The target is a bacterial OmpH family outer membrane protein.

Target sequence: MEVSTLKLLKTLVVATALTLAAPFSLAQAAEVKIGYVSVAEILKSAPQAEAASKRLEKEFAPRQRGLVEAQKKLRQSEEKLSKDSAVMGESQRRSLEGDIRNQARELKRTSDEFREDFNMRRNEELGKFQKEVLEVINGVAKEEGFDLIVNDGATLYVSPQVDVTKKVLGRLTSK

Starting nanobody, numbered sequentially along the chain: EVQLVESGGGVVQPGGSLRLSCVASRIPFLFFPAAWYRQTPGNQRDWLATIKALEIEKYADSVKGRFTVSRDNAKNTVYLQMNSLRPEDTALYYCRDPNNDYWGQGTLVTVSS

In silico complex, binder last:
Amino acid sequence: MEVSTLKLLKTLVVATALTLAAPFSLAQAAEVKIGYVSVAEILKSAPQAEAASKRLEKEFAPRQRGLVEAQKKLRQSEEKLSKDSAVMGESQRRSLEGDIRNQARELKRTSDEFREDFNMRRNEELGKFQKEVLEVINGVAKEEGFDLIVNDGATLYVSPQVDVTKKVLGRLTSK
Amino acid sequence: EVQLVESGGGVVQPGGSLRLSCVASRIPFLFFPAAWYRQTPGNQRDWLATIKALEIEKYADSVKGRFTVSRDNAKNTVYLQMNSLRPEDTALYYCRDPNNDYWGQGTLVTVSS
Repeated sequence: MEVSTLKLLKTLVVATALTLAAPFSLAQAAEVKIGYVSVAEILKSAPQAEAASKRLEKEFAPRQRGLVEAQKKLRQSEEKLSKDSAVMGESQRRSLEGDIRNQARELKRTSDEFREDFNMRRNEELGKFQKEVLEVINGVAKEEGFDLIVNDGATLYVSPQVDVTKKVLGRLTSK
Repeated sequence: EVQLVESGGGVVQPGGSLRLSCVASRIPFLFFPAAWYRQTPGNQRDWLATIKALEIEKYADSVKGRFTVSRDNAKNTVYLQMNSLRPEDTALYYCRDPNNDYWGQGTLVTVSS
């Protein structure tokens, strides 16, 4: 009874060792296909990147014009104080100084708000574009059998056969 | 009126490098299109590079590979890194906001041998 179970366990261990060897054979059978894409060239050329850039410019242009006008008003008030302070009444001078402080505070507040809002919107547009580009790259990788696609990084040499930048751009342009 | 102030110009030998800066005063002005131009006496201003809202960089053929435009929105500053400078790069360099047609006063770059 005990000898039979020991023989069965020894047989099972030998059979298990043979089945574990099969994964090594699969790991040695395939070459890795590596592709390259220039994300910088895609950014320069893709119509979606240009469109996103134009949306941001259009969205923020009115606010930027408002900031320019506020700066102009502040500069005019500062110039008036500088030129006319010696001939102003004390009450008039104090009122103008108060206006200058309020204008400067408001200009700083609205400029900081603009900066924060613009950064948020830029990151949102860039994220949408990068996601779209990644989807196209994944499609190309699947079709062409690439196991890895690398970007501009520390790449020193790229042969034409592995560079899929134009193919990716072609798909972005046809959408 | 927005003031754009260029700096970083100077005298450099051929093959040298300079980094130009353009700062907009008080307001966030250079967050989207900003451009670099240069001018020699008696000539029109030549476009060199533009940086757009998503950091999209465009270059004139004459400077592609040698010049790099970049920006730091936190500092309200646009940069032009100029490498492998040649005597023909000697000029007065301007930054511009093409949307509002504002220009800086210029910074002089002299490449002499």

Nothing here is measured experimentally: structures and binding effects are both computational predictions.

Q: Is the nanobody a better binder with the CDR1 swaps F29Y and F32L?

A: Yes, it is predicted to be better, and it becomes the working design. L32 keeps phenylalanine's contacts with target E57, Q64 and F118 and adds F60 and A61. Y29 retains the backbone hydrogen bond to target Q64. Leucine may fit this partly nonpolar patch better, though the round isolates neither swap.

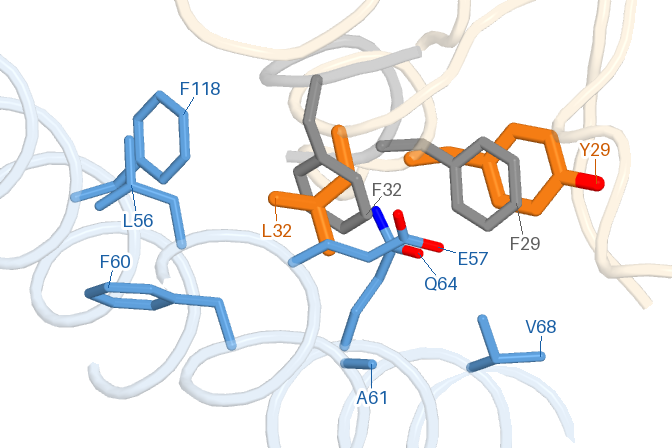
F29Y and F32L, with old side chains gray, new ones orange, and target residues including F60, Q64 and F118 blue. Throughout, dashed lines are the polar contacts of just the one model drawn; only those that persist from model to model count as bonds in the text.

Q: Is binding lost with I27H, Y29S and K58Y?

A: Yes, predicted binding declines. I27 lies against target L67, V68, Q71 and L107, whereas the more polar histidine meets only Q64. S29 makes little contact, and Y58 replaces a salt bridge to target E50 with a hydrogen bond.

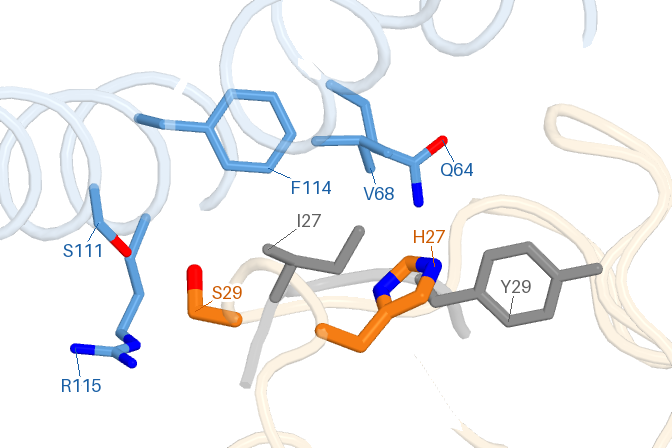
I27H and Y29S near target Q64, V68 and F114, with the old binder laid onto the new pose.

Q: Would I regret ordering L30I with L54R?

A: Probably; modelled binding gets far worse. The variant cannot be placed reliably, so its contacts are unknown. L30 only grazes the target, but L54 nestles among target A52, S53, L56 and L126, a largely nonpolar site that may resist a charge.

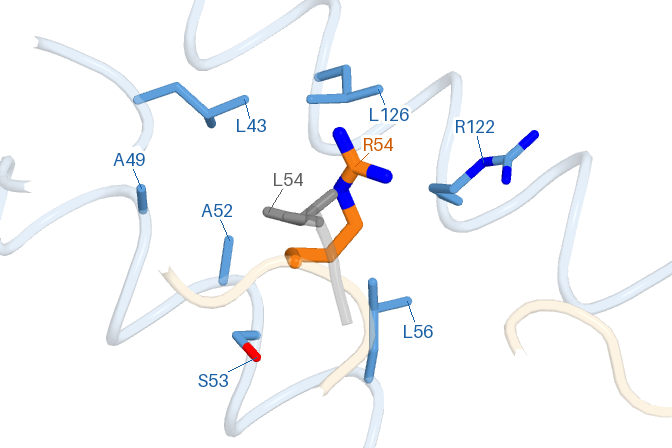
L54R near target A52, L56 and L126, with the variant laid onto the earlier pose.

Q: How is binding affected by I27L and D97T?

A: Hardly at all, in the prediction, so the working design stays. L27 keeps target Q71 and L107 but drops L67 and V68, while binder Y102 picks up V68, perhaps compensating. T97 gives up only a faint contact with target Q64.

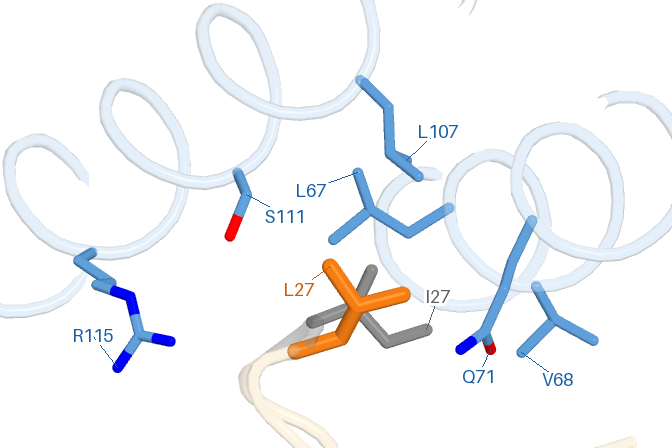
I27L beside target L67, V68, Q71 and L107.

Q: Would a variant with P28M, L32Y and A53N lose grip on the target?

A: Yes, its grip is expected to loosen greatly. In the working design, P28 sits against target L67, S111, F114 and R115, while L32 and A53 both touch target F118. Three larger side chains may crowd this surface, but no dependable structure emerges to check that.

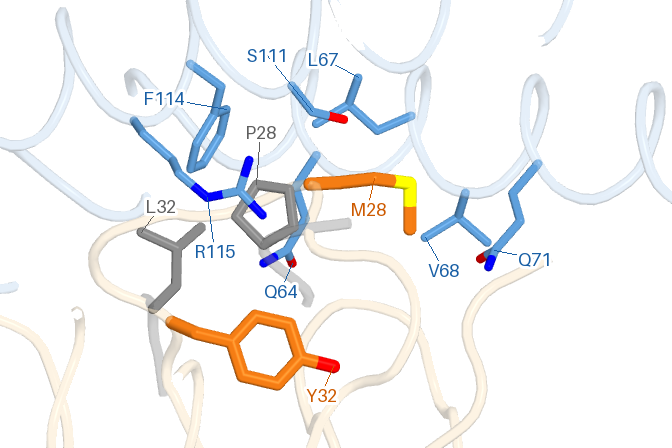
P28M and L32Y with target Q64, L67 and F114, the variant overlaid on the earlier pose.

Q: Would ordering E55Y with D97L give me a better binder?

A: No, a far worse one is predicted. Y55 hydrogen-bonds to target R122, which E55 only brushes, and L97 finds no lasting partner. Binder I27 loses target L107, and binder L32 loses target A61. These small changes do not explain so large a drop.

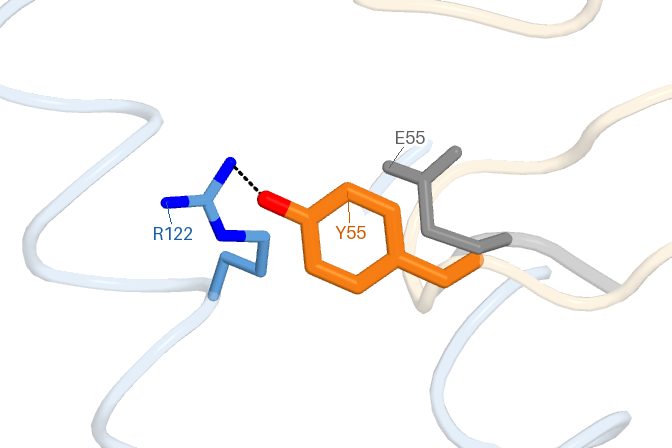
E55Y beside target R122.

Q: Is the version with I56V and N100F better than the working design?

A: Yes, it is the better predicted binder, and both swaps carry forward. In CDR3, N100 has no stable contact, whereas F100 rests on target Q64, R65 and V68, plausibly burying more surface. The smaller V56 keeps target A49 and adds K44 and E50. Binder E57 also gains a backbone-to-backbone hydrogen bond with target K44.

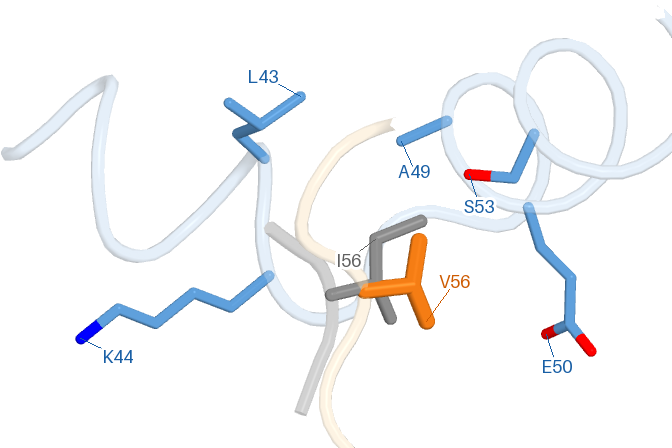
I56V beside target K44, A49 and E50.

Q: Is binding lost with the binder swaps I27W and E57A?

A: Yes, computed binding declines. A57 gives up both a salt bridge and the backbone hydrogen bond to target K44. The bulky W27 leaves target V68 and L107 for S111, F114 and R115, and neighbouring binder R26 loses its salt bridge to target E78.

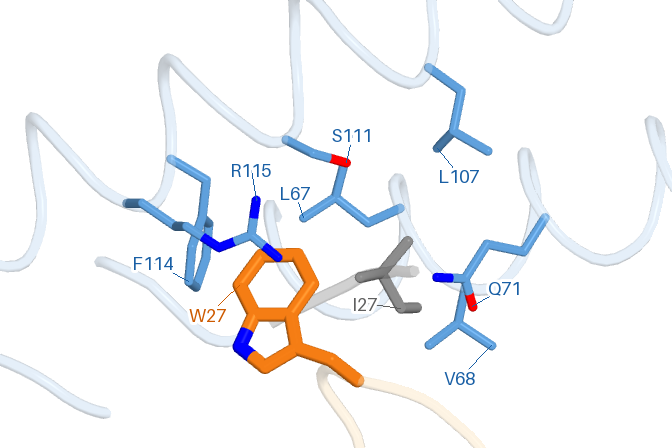
I27W among target L67, L107, F114 and R115.

Q: Would I regret ordering L32F with D97E?

A: Probably; predicted binding gets much worse. Restoring phenylalanine trades target Q64 and F118 for F114, and E97 holds no steady contact. Binder R26 loses target E78 and sits near the like-charged R75. This fits a preference for leucine at 32, although D97E may contribute.

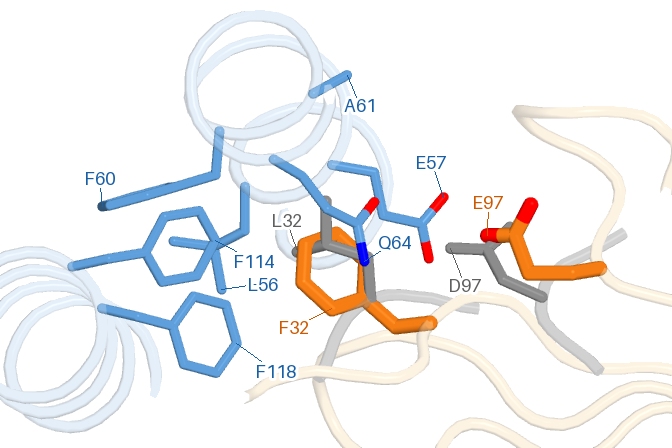
L32F and D97E with target F60, Q64, F114 and F118.

Q: How is binding affected by the CDR2 swaps K52L, E55G and E57T?

A: Positively, by prediction, and all three join the working design. Salt bridges to target E50, R122 and K44 disappear. However, L52 lies against target E50 and S53, T57 keeps the backbone bond to target K44, and binder A53 gains one to target R122. Glycine's flexibility may help the loop settle.

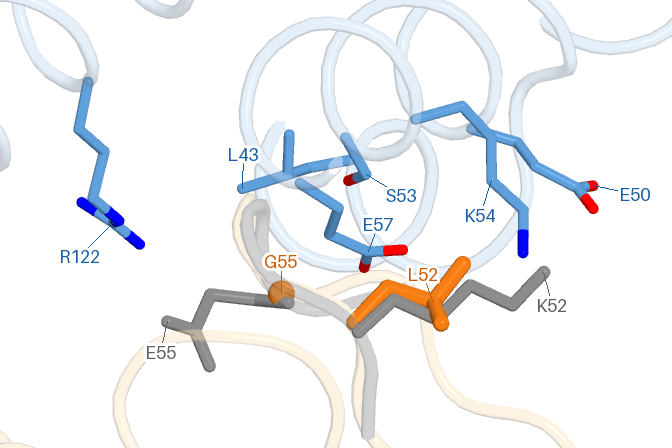
K52L and E55G near target E50, S53 and R122.

Q: Would a variant with R26E, L54W and D97S lose grip?

A: Yes, its modelled grip loosens sharply. W54 reaches target E125 and F129 but lacks leucine's backbone bonds to target S53 and R122. Binder V56 and T57 both release target K44, suggesting that the large ring displaces CDR2. S97 loses aspartate's hydrogen bond to target Q64, while E26 keeps the backbone bond to target R115.

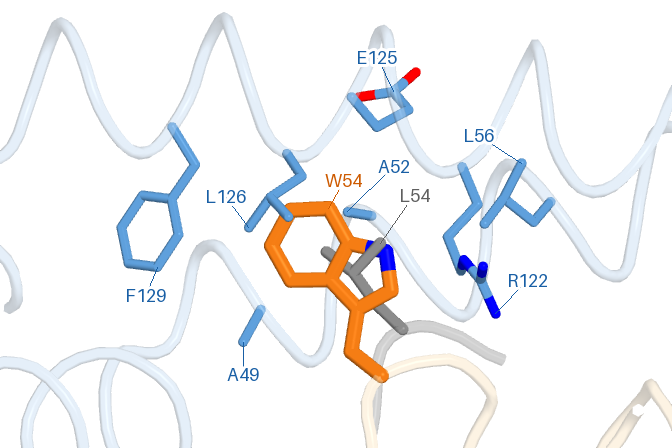
L54W among target A49, R122, L126 and F129.

Q: Would ordering F31G, L32F and V56Y give me a better binder?

A: No, it is expected to be far worse. Glycine removes the ring that covers target F114, R115 and F118, and F32 loses target F60 and Q64. Y56 gains contacts, including a hydrogen bond to target E50, but these apparently cannot offset the lost CDR1 packing.

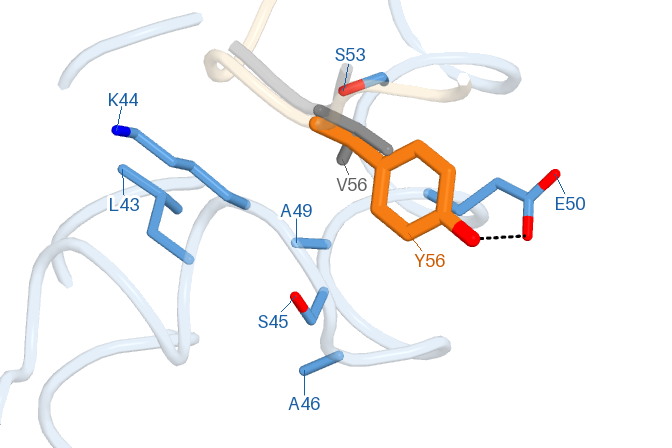
V56Y beside target K44, S45, A46 and E50.

Q: Does the version with F31Y, L32Q and V56L beat the working design?

A: No, it is predicted to bind far more poorly. Y31, although aromatic, makes no stable contact, Q32 only skims target E57, and L56 keeps just target K44. Added polar groups probably suit the target's phenylalanine cluster poorly.

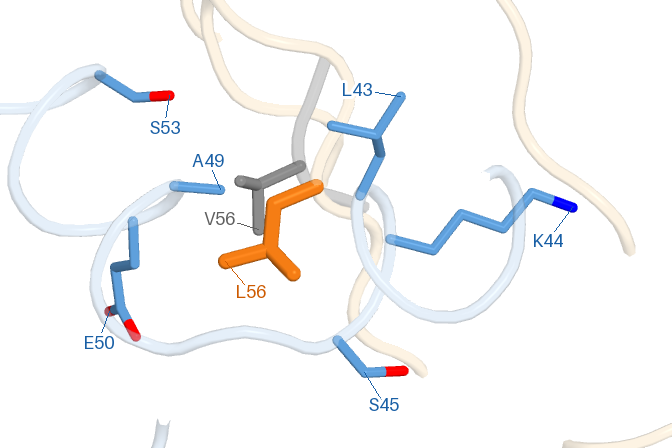
V56L beside target K44, A49 and E50.

Q: Is binding lost with A53I and D97I?

A: Yes, modelled binding declines. I53 still touches target S53, L56 and F118 but lacks alanine's backbone bonds to target E57 and R122, perhaps because its bulk holds the loop away. The nonpolar I97 side chain cannot hydrogen-bond to target Q64 as aspartate does.

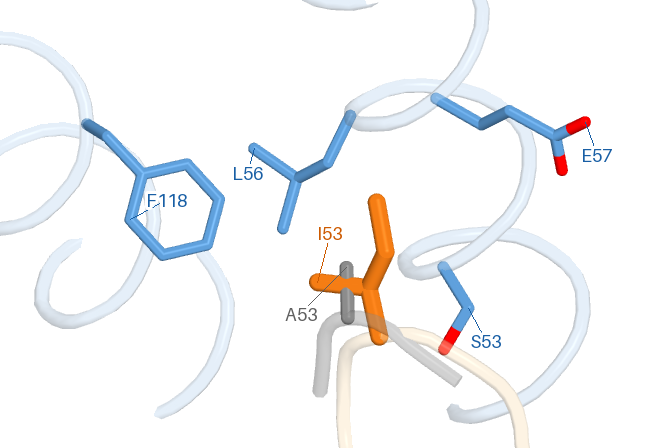
A53I among target S53, L56, E57 and F118.

Q: Would I regret ordering R26Q with F31R?

A: Probably; predicted binding gets worse. R31 abandons phenylalanine's contacts with target F114, R115 and F118, a patch that may favor a nonpolar ring over another positive charge. Q26 loses the backbone bond to target R115 and only grazes Q71.

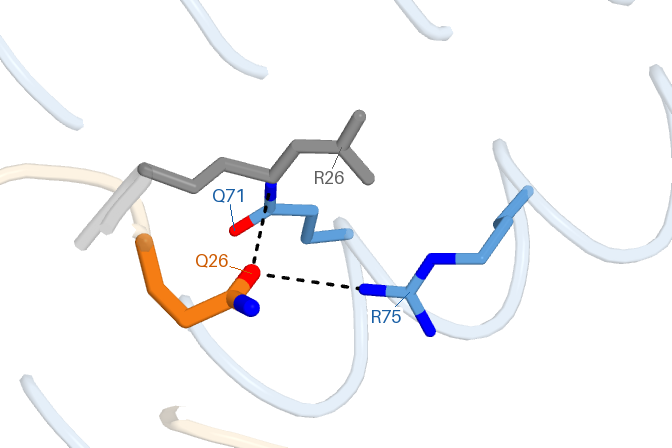
R26Q near target Q71 and R75, with the old binder laid onto the new pose.

The best design carries F29Y, F32L, K52L, E55G, I56V, E57T and N100F. It has a confidently modelled interface and is predicted to bind far better than the start.

Final sequence: EVQLVESGGGVVQPGGSLRLSCVASRIPYLFLPAAWYRQTPGNQRDWLATILALGVTKYADSVKGRFTVSRDNAKNTVYLQMNSLRPEDTALYYCRDPNFDYWGQGTLVTVSS

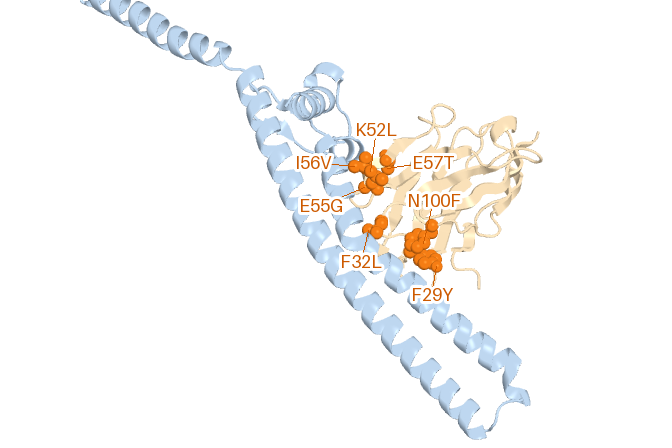
The final complex, with the target pale blue, the binder pale orange and side chains that differ from the start as orange spheres.

Against this helical surface, the predictions favor well-fitted nonpolar side chains supported by backbone hydrogen bonds. Because every round combines swaps, preferences at single positions are inferences.

In CDR1, they favor an aliphatic residue at 27, proline at 28, phenylalanine at 31 and leucine at 32, together covering target F60, L67, F114 and F118. In CDR2, they favor a small A53 and modestly sized L52, L54 and V56, with the loop's backbone bonding to target K44, S53 and R122 and binder K58 pairing with target E50. In CDR3, they favor an aromatic F100 against target V68, and keeping D97 for its hydrogen bond to target Q64.

Salt bridges from binder positions 52, 55 and 57 appear dispensable. The changes to avoid are replacing F31, putting aromatic or polar side chains at 27 or 32, enlarging A53, and adding bulk or charge at 54.